Side-chain substitutions in a minibinder against a pentapeptide repeat protein

The target is a pentapeptide repeat-containing protein from Alphaproteobacteria, possibly just one domain of it. Its site is made of loops and is rich in arginine, with acidic and hydrophobic side chains scattered between.

Target sequence: MRQAIPVSAVITMLLCVSAARAADCTLPAAPKVDWQRCYVDERDLSGHDLSGARLRETSFQRAKLAGTTLTGSDSYRARFISAEMKGARLDGGIFAEADFTKADLAGASLKQTDLRRARFFRANLRGADLTGARLTGADLLNADLSGARWTDGQRICAEGSVGQCN

Starting minibinder, 78 residues: QTVKFDNKDDGLYFGRKVLANAQHYMSDRNRRDLEEAIRRLEAGKLSVRDFEDDVEYFYYKFLKYLKGADLLQPYLKR

Predicted complex (target, then binder):
């Protein structure tokens, strides 16, 4: 009967865990896809389903994401710089430290999102739903919040709300 | 006004000038993000067009600390 676990078995176990969780940037858009640290810039992902996807540090720069479902995604530090995201659904996702600089989020659903320290410089948030969103430390410099539903789910930001909900 | 560059070297000049003049007022995250954007531009892993959008945030976020920014004005377009 074996009396000890060899060192090589331990190394093999660690490699298997790492390989099983590696991102695969060649996979098509799908729920729960692992695209961590991938560059999917300029891709047309309009209306695609990325619910529950692993998108930590993923770049969507100038991607087309209109109507895309990102519900429950892990998008920590993901980059949506200049992305077209009209009507996208981000509900319940993790977007802490994400970068939405110049993103078009008009009419997007951001209900119950983690947006702590997210960057919204010059983002279009007109008519977006931020009910229950956590915005601690978020940077709203020059973001257009006109008509957005604010975090309490009650206040509708006045026309001309830039950088803050008025 | 948006940030526009004719070439990579103008972008590097602009980004490095923002960093040099404002880095002491930046959070660690903001400094690292700008440094990374500059590195990626220099290495050819970030296009000039993409860098324009990246660096524009840092310019406007730290504008009040960019004293004598006349050297940066040629890169600002309507």
């Amino acid at each position: 009967m074996r009396q000890a676990i060899p060192v090589s078995a331990v190394i093999t176990m660690l490699l298997c865990v790492s390989a099983a969780r590696a991102a695969d940037c060649t996979l098509p858009a799908a729920p729960k896809v692992d695209w961590q640290r991938c560059y999917v810039d300029e891709r047309d992902l309009s209306g695609h389903d990325l619910s529950g996807a692993r998108l930590r540090e993923t770049s969507f720069q100038r991607a087309k994401l209109a109507g895309t479902t990102l519900t429950g995604s892990d998008s920590y530090r993901a980059r949506f710089i200049s992305a077209e995201m009209k009507g996208a659904r981000l509900d319940g996702g993790i977007f802490a430290e994400a970068d939405f600089t110049k993103a078009d989020l008009a009419g997007a659903s951001l209900k119950q999102t983690d947006l702590r320290r997210a960057r919204f410089f010059r983002a279009n948030l007109r008519g977006a739903d931020l009910t229950g969103a956590r915005l601690t430390g978020a940077d709203l410099l020059n973001a257009d919040l006109s008509g957005a539903r604010w975090t309490d789910g009650q206040r509708i930001c006045a026309e001309g709300s830039v950088g803050q909900c008025n | 006004q948006t940030v526009k560059f004719d070439n990579k070297d103008d972008g590097l000049y602009f980004g490095r000038k923002v960093l040099a003049n404002a880095q002491h007022y930046m959070s660690d995250r903001n400094r690292r993000d700008l440094e990374e954007a500059i590195r990626r531009l220099e290495a050819g892993k970030l296009s000039v067009r993409d860098f324009e959008d990246d660096v524009e945030y840092f310019y406007y976020k730290f504008l009040k600390y960019l004293k004598g920014a006349d050297l940066l004005q040629p890169y600002l377009k309507r």

Every structure and binding verdict here is a prediction, with no experiment behind it.

The binder meets the site mainly through helices 2 and 3. Each step makes one substitution in the reference, meaning the best design so far, and is judged against it.

The first step is Asp53Gln, and this variant's predicted grip on the target is far looser than before. On helix 3, Asp53 hydrogen bonds to target Ser82 and lies against target Lys102 in a salt bridge. Glutamine hydrogen bonds to both but gives up the charge pairing and the packing, which suggests that a neutral hydrogen bond is a poor replacement here.

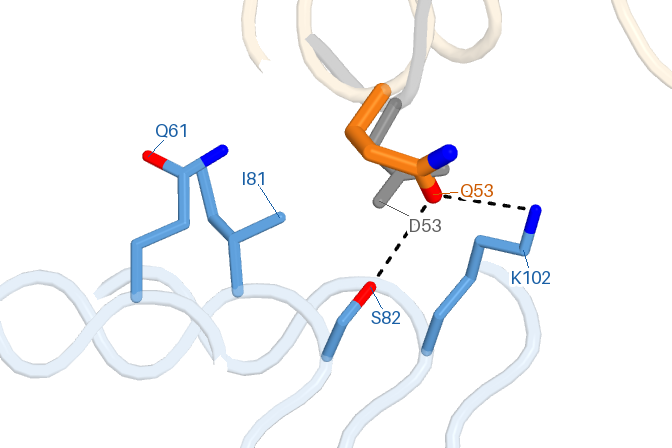
Asp53Gln, with the old side chain gray, the new one orange, and target Gln61, Ile81, Ser82 and Lys102 blue. The close-ups each come from a single predicted structure, whose polar contacts are dashed; a bond that most other predictions lack is treated as absent in the text.

The model estimates that Asp33Phe, on helix 2, greatly diminishes binding. The aspartate forms a salt bridge with target Arg119, whereas the phenylalanine cannot be placed with any certainty. Losing the charge pair is the likely cost.

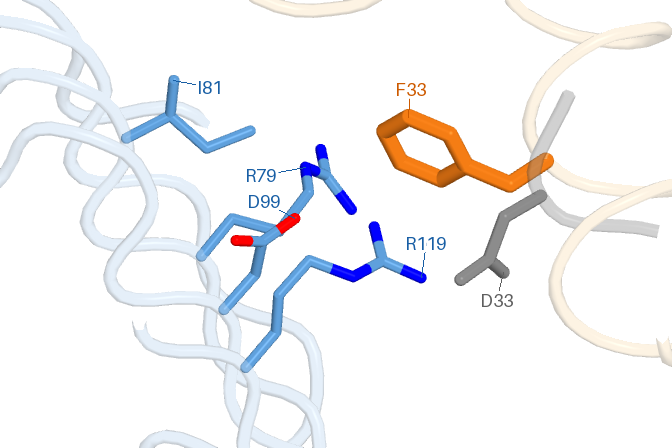
Asp33Phe with target Arg79, Ile81, Asp99 and Arg119.

For Arg49Tyr, on helix 3, the predicted binding outlook is about neutral. Arg49 rests against target Arg62 despite their shared positive charge. Tyrosine keeps that contact without the repulsion, but the relief apparently counts for little, and the reference stays.

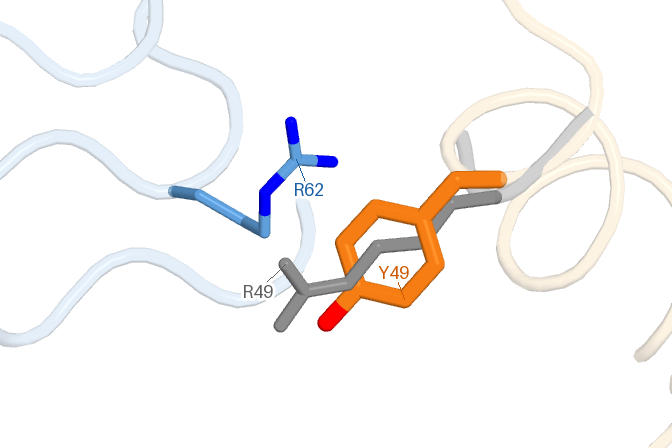
Arg49Tyr beside target Arg62.

Asp50Tyr modifies the neighbouring position, and modelled affinity holds roughly steady. Asp50 forms a salt bridge with target Arg62 but also sits near the like-charged target Asp41. Tyrosine keeps the packing and backbone hydrogen bond with target Gln61, touches target Asp41, Glu42 and Arg62, and hydrogen bonds to Glu42. Meanwhile, binder Asp53 shifts its packing from target Lys102 to Ile81. Gains and losses may cancel, and the substitution is not kept.

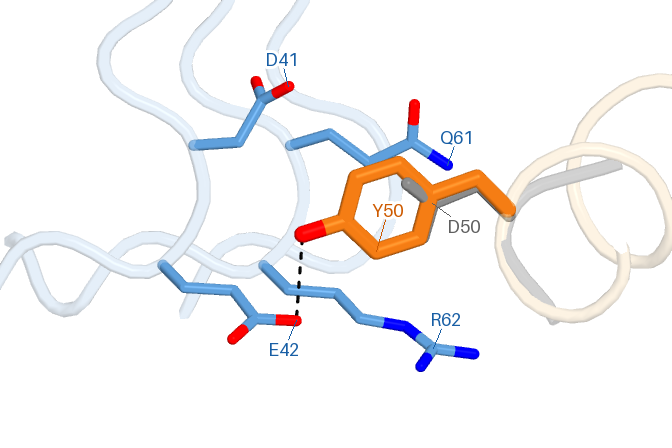
Asp50Tyr among target Asp41, Glu42, Gln61 and Arg62.

With Tyr60Glu, further along helix 3, the computed grip is looser than before. The tyrosine lies against both Phe121 and Arg122 of the target, while glutamate retains only Phe121. An acid might seem a natural partner for that arginine, but no salt bridge appears.

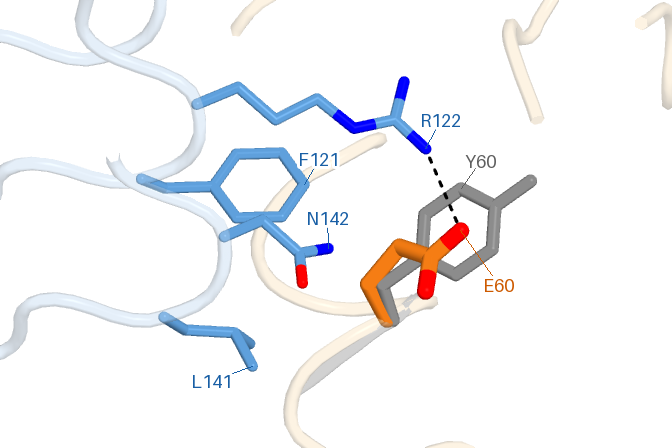
Tyr60Glu with target Phe121, Arg122, Leu141 and Asn142.

By the model's estimate, Tyr60Met sharply reduces binding. Methionine also holds on to target Phe121 and loses Arg122. In addition, binder Gln1 loses its backbone hydrogen bond to Arg122, and binder Lys61 comes away from target Leu141. A flexible hydrophobic chain seems unable to stand in for the flat ring.

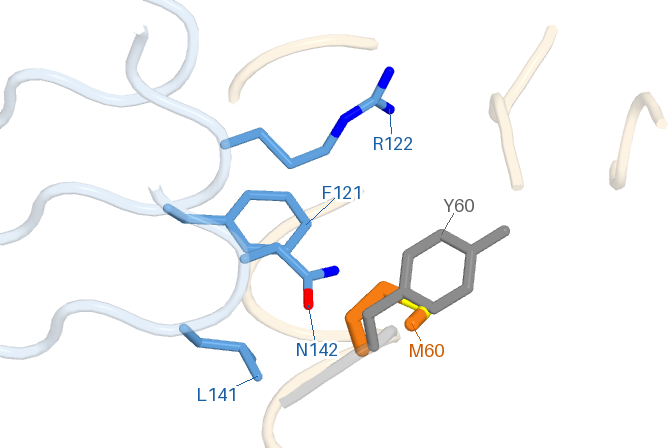
Tyr60Met with target Phe121, Arg122, Leu141 and Asn142.

The computed outlook for Asp33Ser is strongly negative. Serine only grazes target Arg119, where aspartate makes a salt bridge, and a new contact between binder Asp53 and target Ile81 does not compensate. Since a small polar residue and a large aromatic one both fare badly, the missing charge is a likelier cause than size.

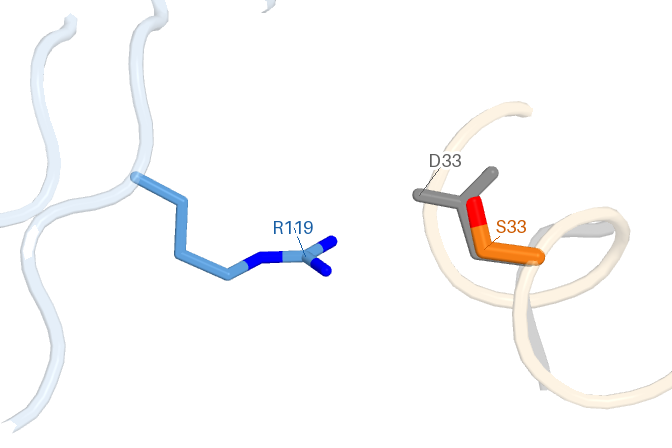
Asp33Ser beside target Arg119.

Asp50Asn turns an acid into its amide, and predicted affinity rises. Asparagine preserves the packing and backbone hydrogen bond with target Gln61, and sheds both the salt bridge to target Arg62 and the repulsion from target Asp41. Binder Glu56 also settles against target Lys102. Tyrosine removes the same charge without a gain, so the benefit may depend on neutralizing this position while keeping it compact. This variant becomes the reference.

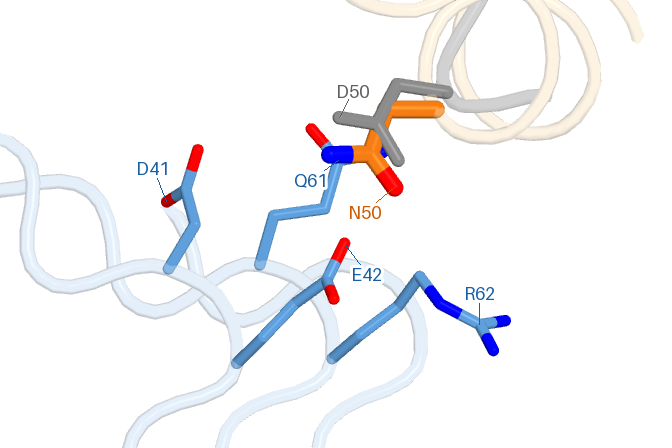
Asp50Asn among target Asp41, Glu42, Gln61 and Arg62.

The Glu36Arg variant's modelled grip is hardly tighter or looser than before. Glu36, on helix 2, has no consistent partner on the target. Arginine reaches a hydrogen bond with target Tyr39, and binder Asp54 gains one with target Gln61. However, the new positive charge lands near target Arg79, perhaps offsetting both. Glu36 stays.

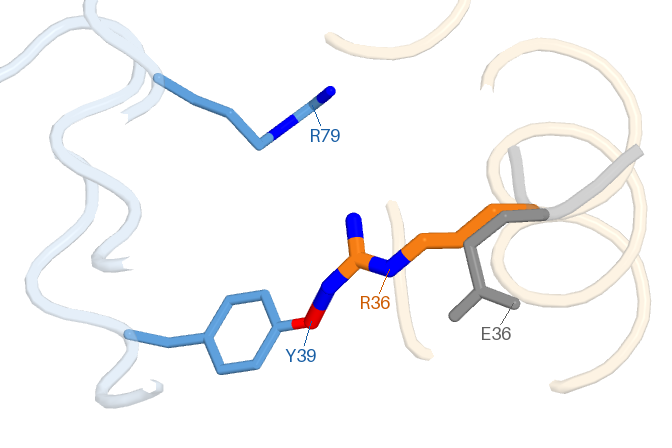
Glu36Arg with target Tyr39 and Arg79.

The model estimates that Phe62Tyr leaves binding essentially unchanged. Neither ring at this helix 3 position makes lasting contact with the target, so the added hydroxyl presumably has little to offer, and it is not carried forward.

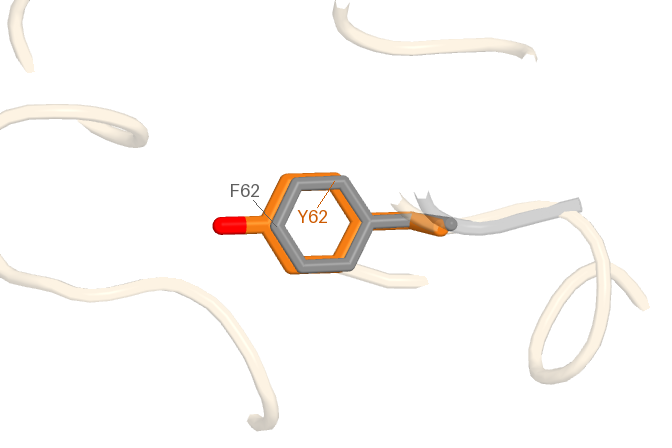
Phe62Tyr, with no target residue near enough to draw.

For Asp54His, on helix 3, the predicted outlook is positive. The aspartate's salt bridge with target Arg79 gives way to a hydrogen bond with target Gln61 and packing against target Ile81. Histidine offers polar atoms and a flat face together, which plausibly suits this mixed patch better than a charge does. The reference now carries Asp50Asn + Asp54His.

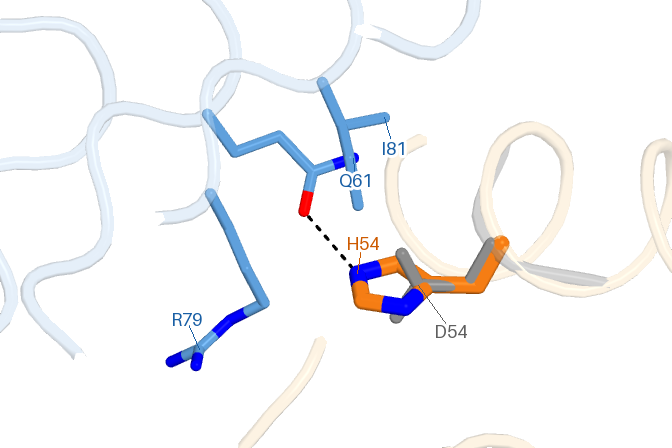
Asp54His with target Gln61, Arg79 and Ile81.

Arg29Trp alters helix 2, and expected affinity falls steeply. Although close to the like-charged target Arg119, the arginine lies along target Glu97 and hydrogen bonds to the target backbone at Glu97 and Arg117. Tryptophan merely leans on target Arg77. Binder Tyr57 and Lys61 also lose their packing with target Asp139 and Leu141 respectively, and binder Asp33 ends up near the like-charged target Asp99. The backbone bonds may therefore help seat the whole binder.

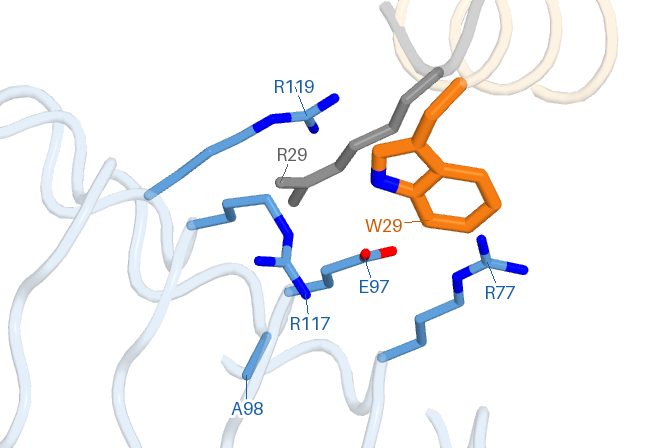
Arg29Trp with target Arg77, Glu97, Ala98, Arg117 and Arg119.

The Tyr60Lys variant is predicted to grip far more loosely than the reference. Lysine keeps the tyrosine's contact with target Phe121 but not with Arg122, and binder Glu56 stops resting against target Lys102. Positive charge near an arginine could add to the cost, though neutral methionine also suffers a large drop.

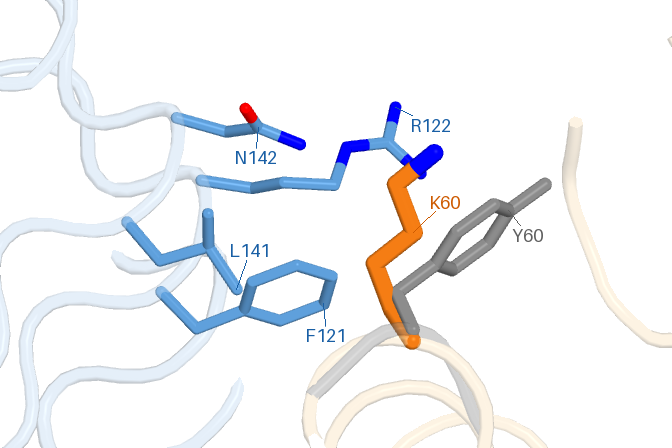
Tyr60Lys with target Phe121, Arg122, Leu141 and Asn142.

In the model's estimate, Tyr60Leu diminishes binding. Again target Phe121 stays in contact and Arg122 is lost, while binder Glu56 and Lys61 lose their packing with target Lys102 and Leu141 respectively. Acidic, basic and aliphatic replacements all miss Arg122, which points to the tyrosine's ability to span both target residues. The contacts do not clearly explain why the penalties differ in size.

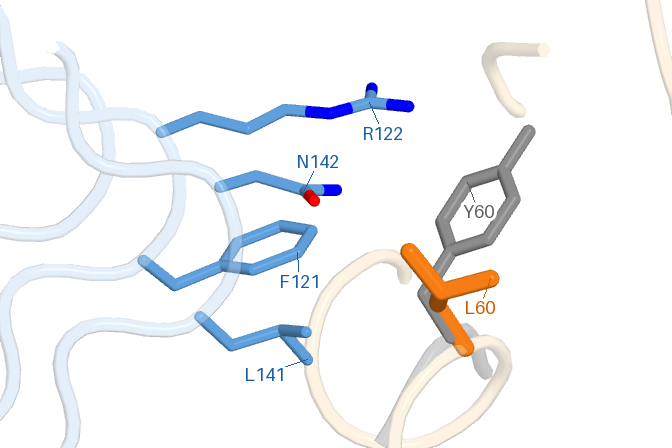
Tyr60Leu with target Phe121, Arg122, Leu141 and Asn142.

The modelled outlook for Arg49Phe is about neutral, so Arg49 remains. Like tyrosine, phenylalanine keeps the contact with target Arg62 and removes the like-charge pairing. A large side chain lying against that arginine seems to be enough, charged or not.

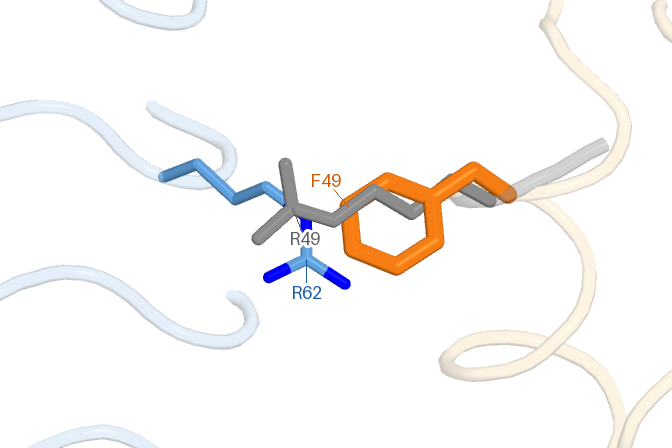
Arg49Phe beside target Arg62.

Glu56Leu modifies helix 3, and computed affinity falls. The glutamate forms salt bridges with target Lys102 and Arg122 while lying against Lys102 and Phe121. Leucine retains only Phe121, and binder Tyr60 and Lys61 lose their packing with target Arg122 and Leu141 respectively. The acid probably both ties down the basic residues and steadies its neighbours.

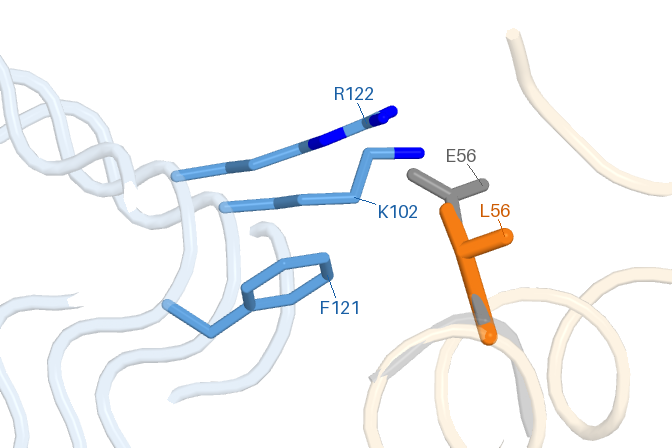
Glu56Leu with target Lys102, Phe121 and Arg122.

The best design overall is Asp50Asn + Asp54His, which is predicted to bind far better than the start and has a confidently modelled interface. In this complex, binder Asn50 also hydrogen bonds to target Glu42 and Arg62, and binder Asp53 adds a salt bridge with Arg62.

Final sequence: QTVKFDNKDDGLYFGRKVLANAQHYMSDRNRRDLEEAIRRLEAGKLSVRNFEDHVEYFYYKFLKYLKGADLLQPYLKR

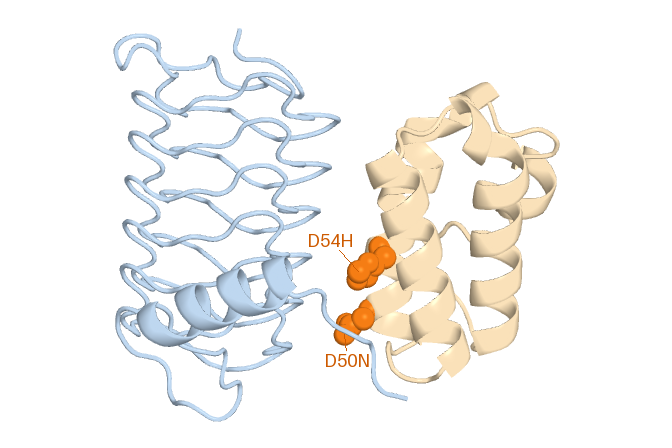
The whole final complex, with the target pale blue, the binder pale orange, and the Asp50Asn and Asp54His side chains as orange spheres.

For this target, the predictions favor acids at binder positions 33, 53 and 56, facing target Arg119, Lys102 and the Lys102/Arg122 pair respectively. They also favor an arginine at binder position 29 to reach the target backbone, and a tyrosine at 60 across target Phe121 and Arg122. Binder Tyr57 and Lys61 contact the patch around target Asp139, but their preferences are untested.

Near target Gln61, the predictions prefer a compact neutral amide at binder position 50 and a histidine at 54, even though each replaces a salt bridge. Binder position 49 accepts aromatic rings without benefit, and the substitutions tried at 36 and 62 make little difference. The changes to avoid, by these predictions, are removing the acids at 33, 53 or 56, trading Arg29 for a bulky aromatic, and replacing Tyr60 with a non-aromatic side chain.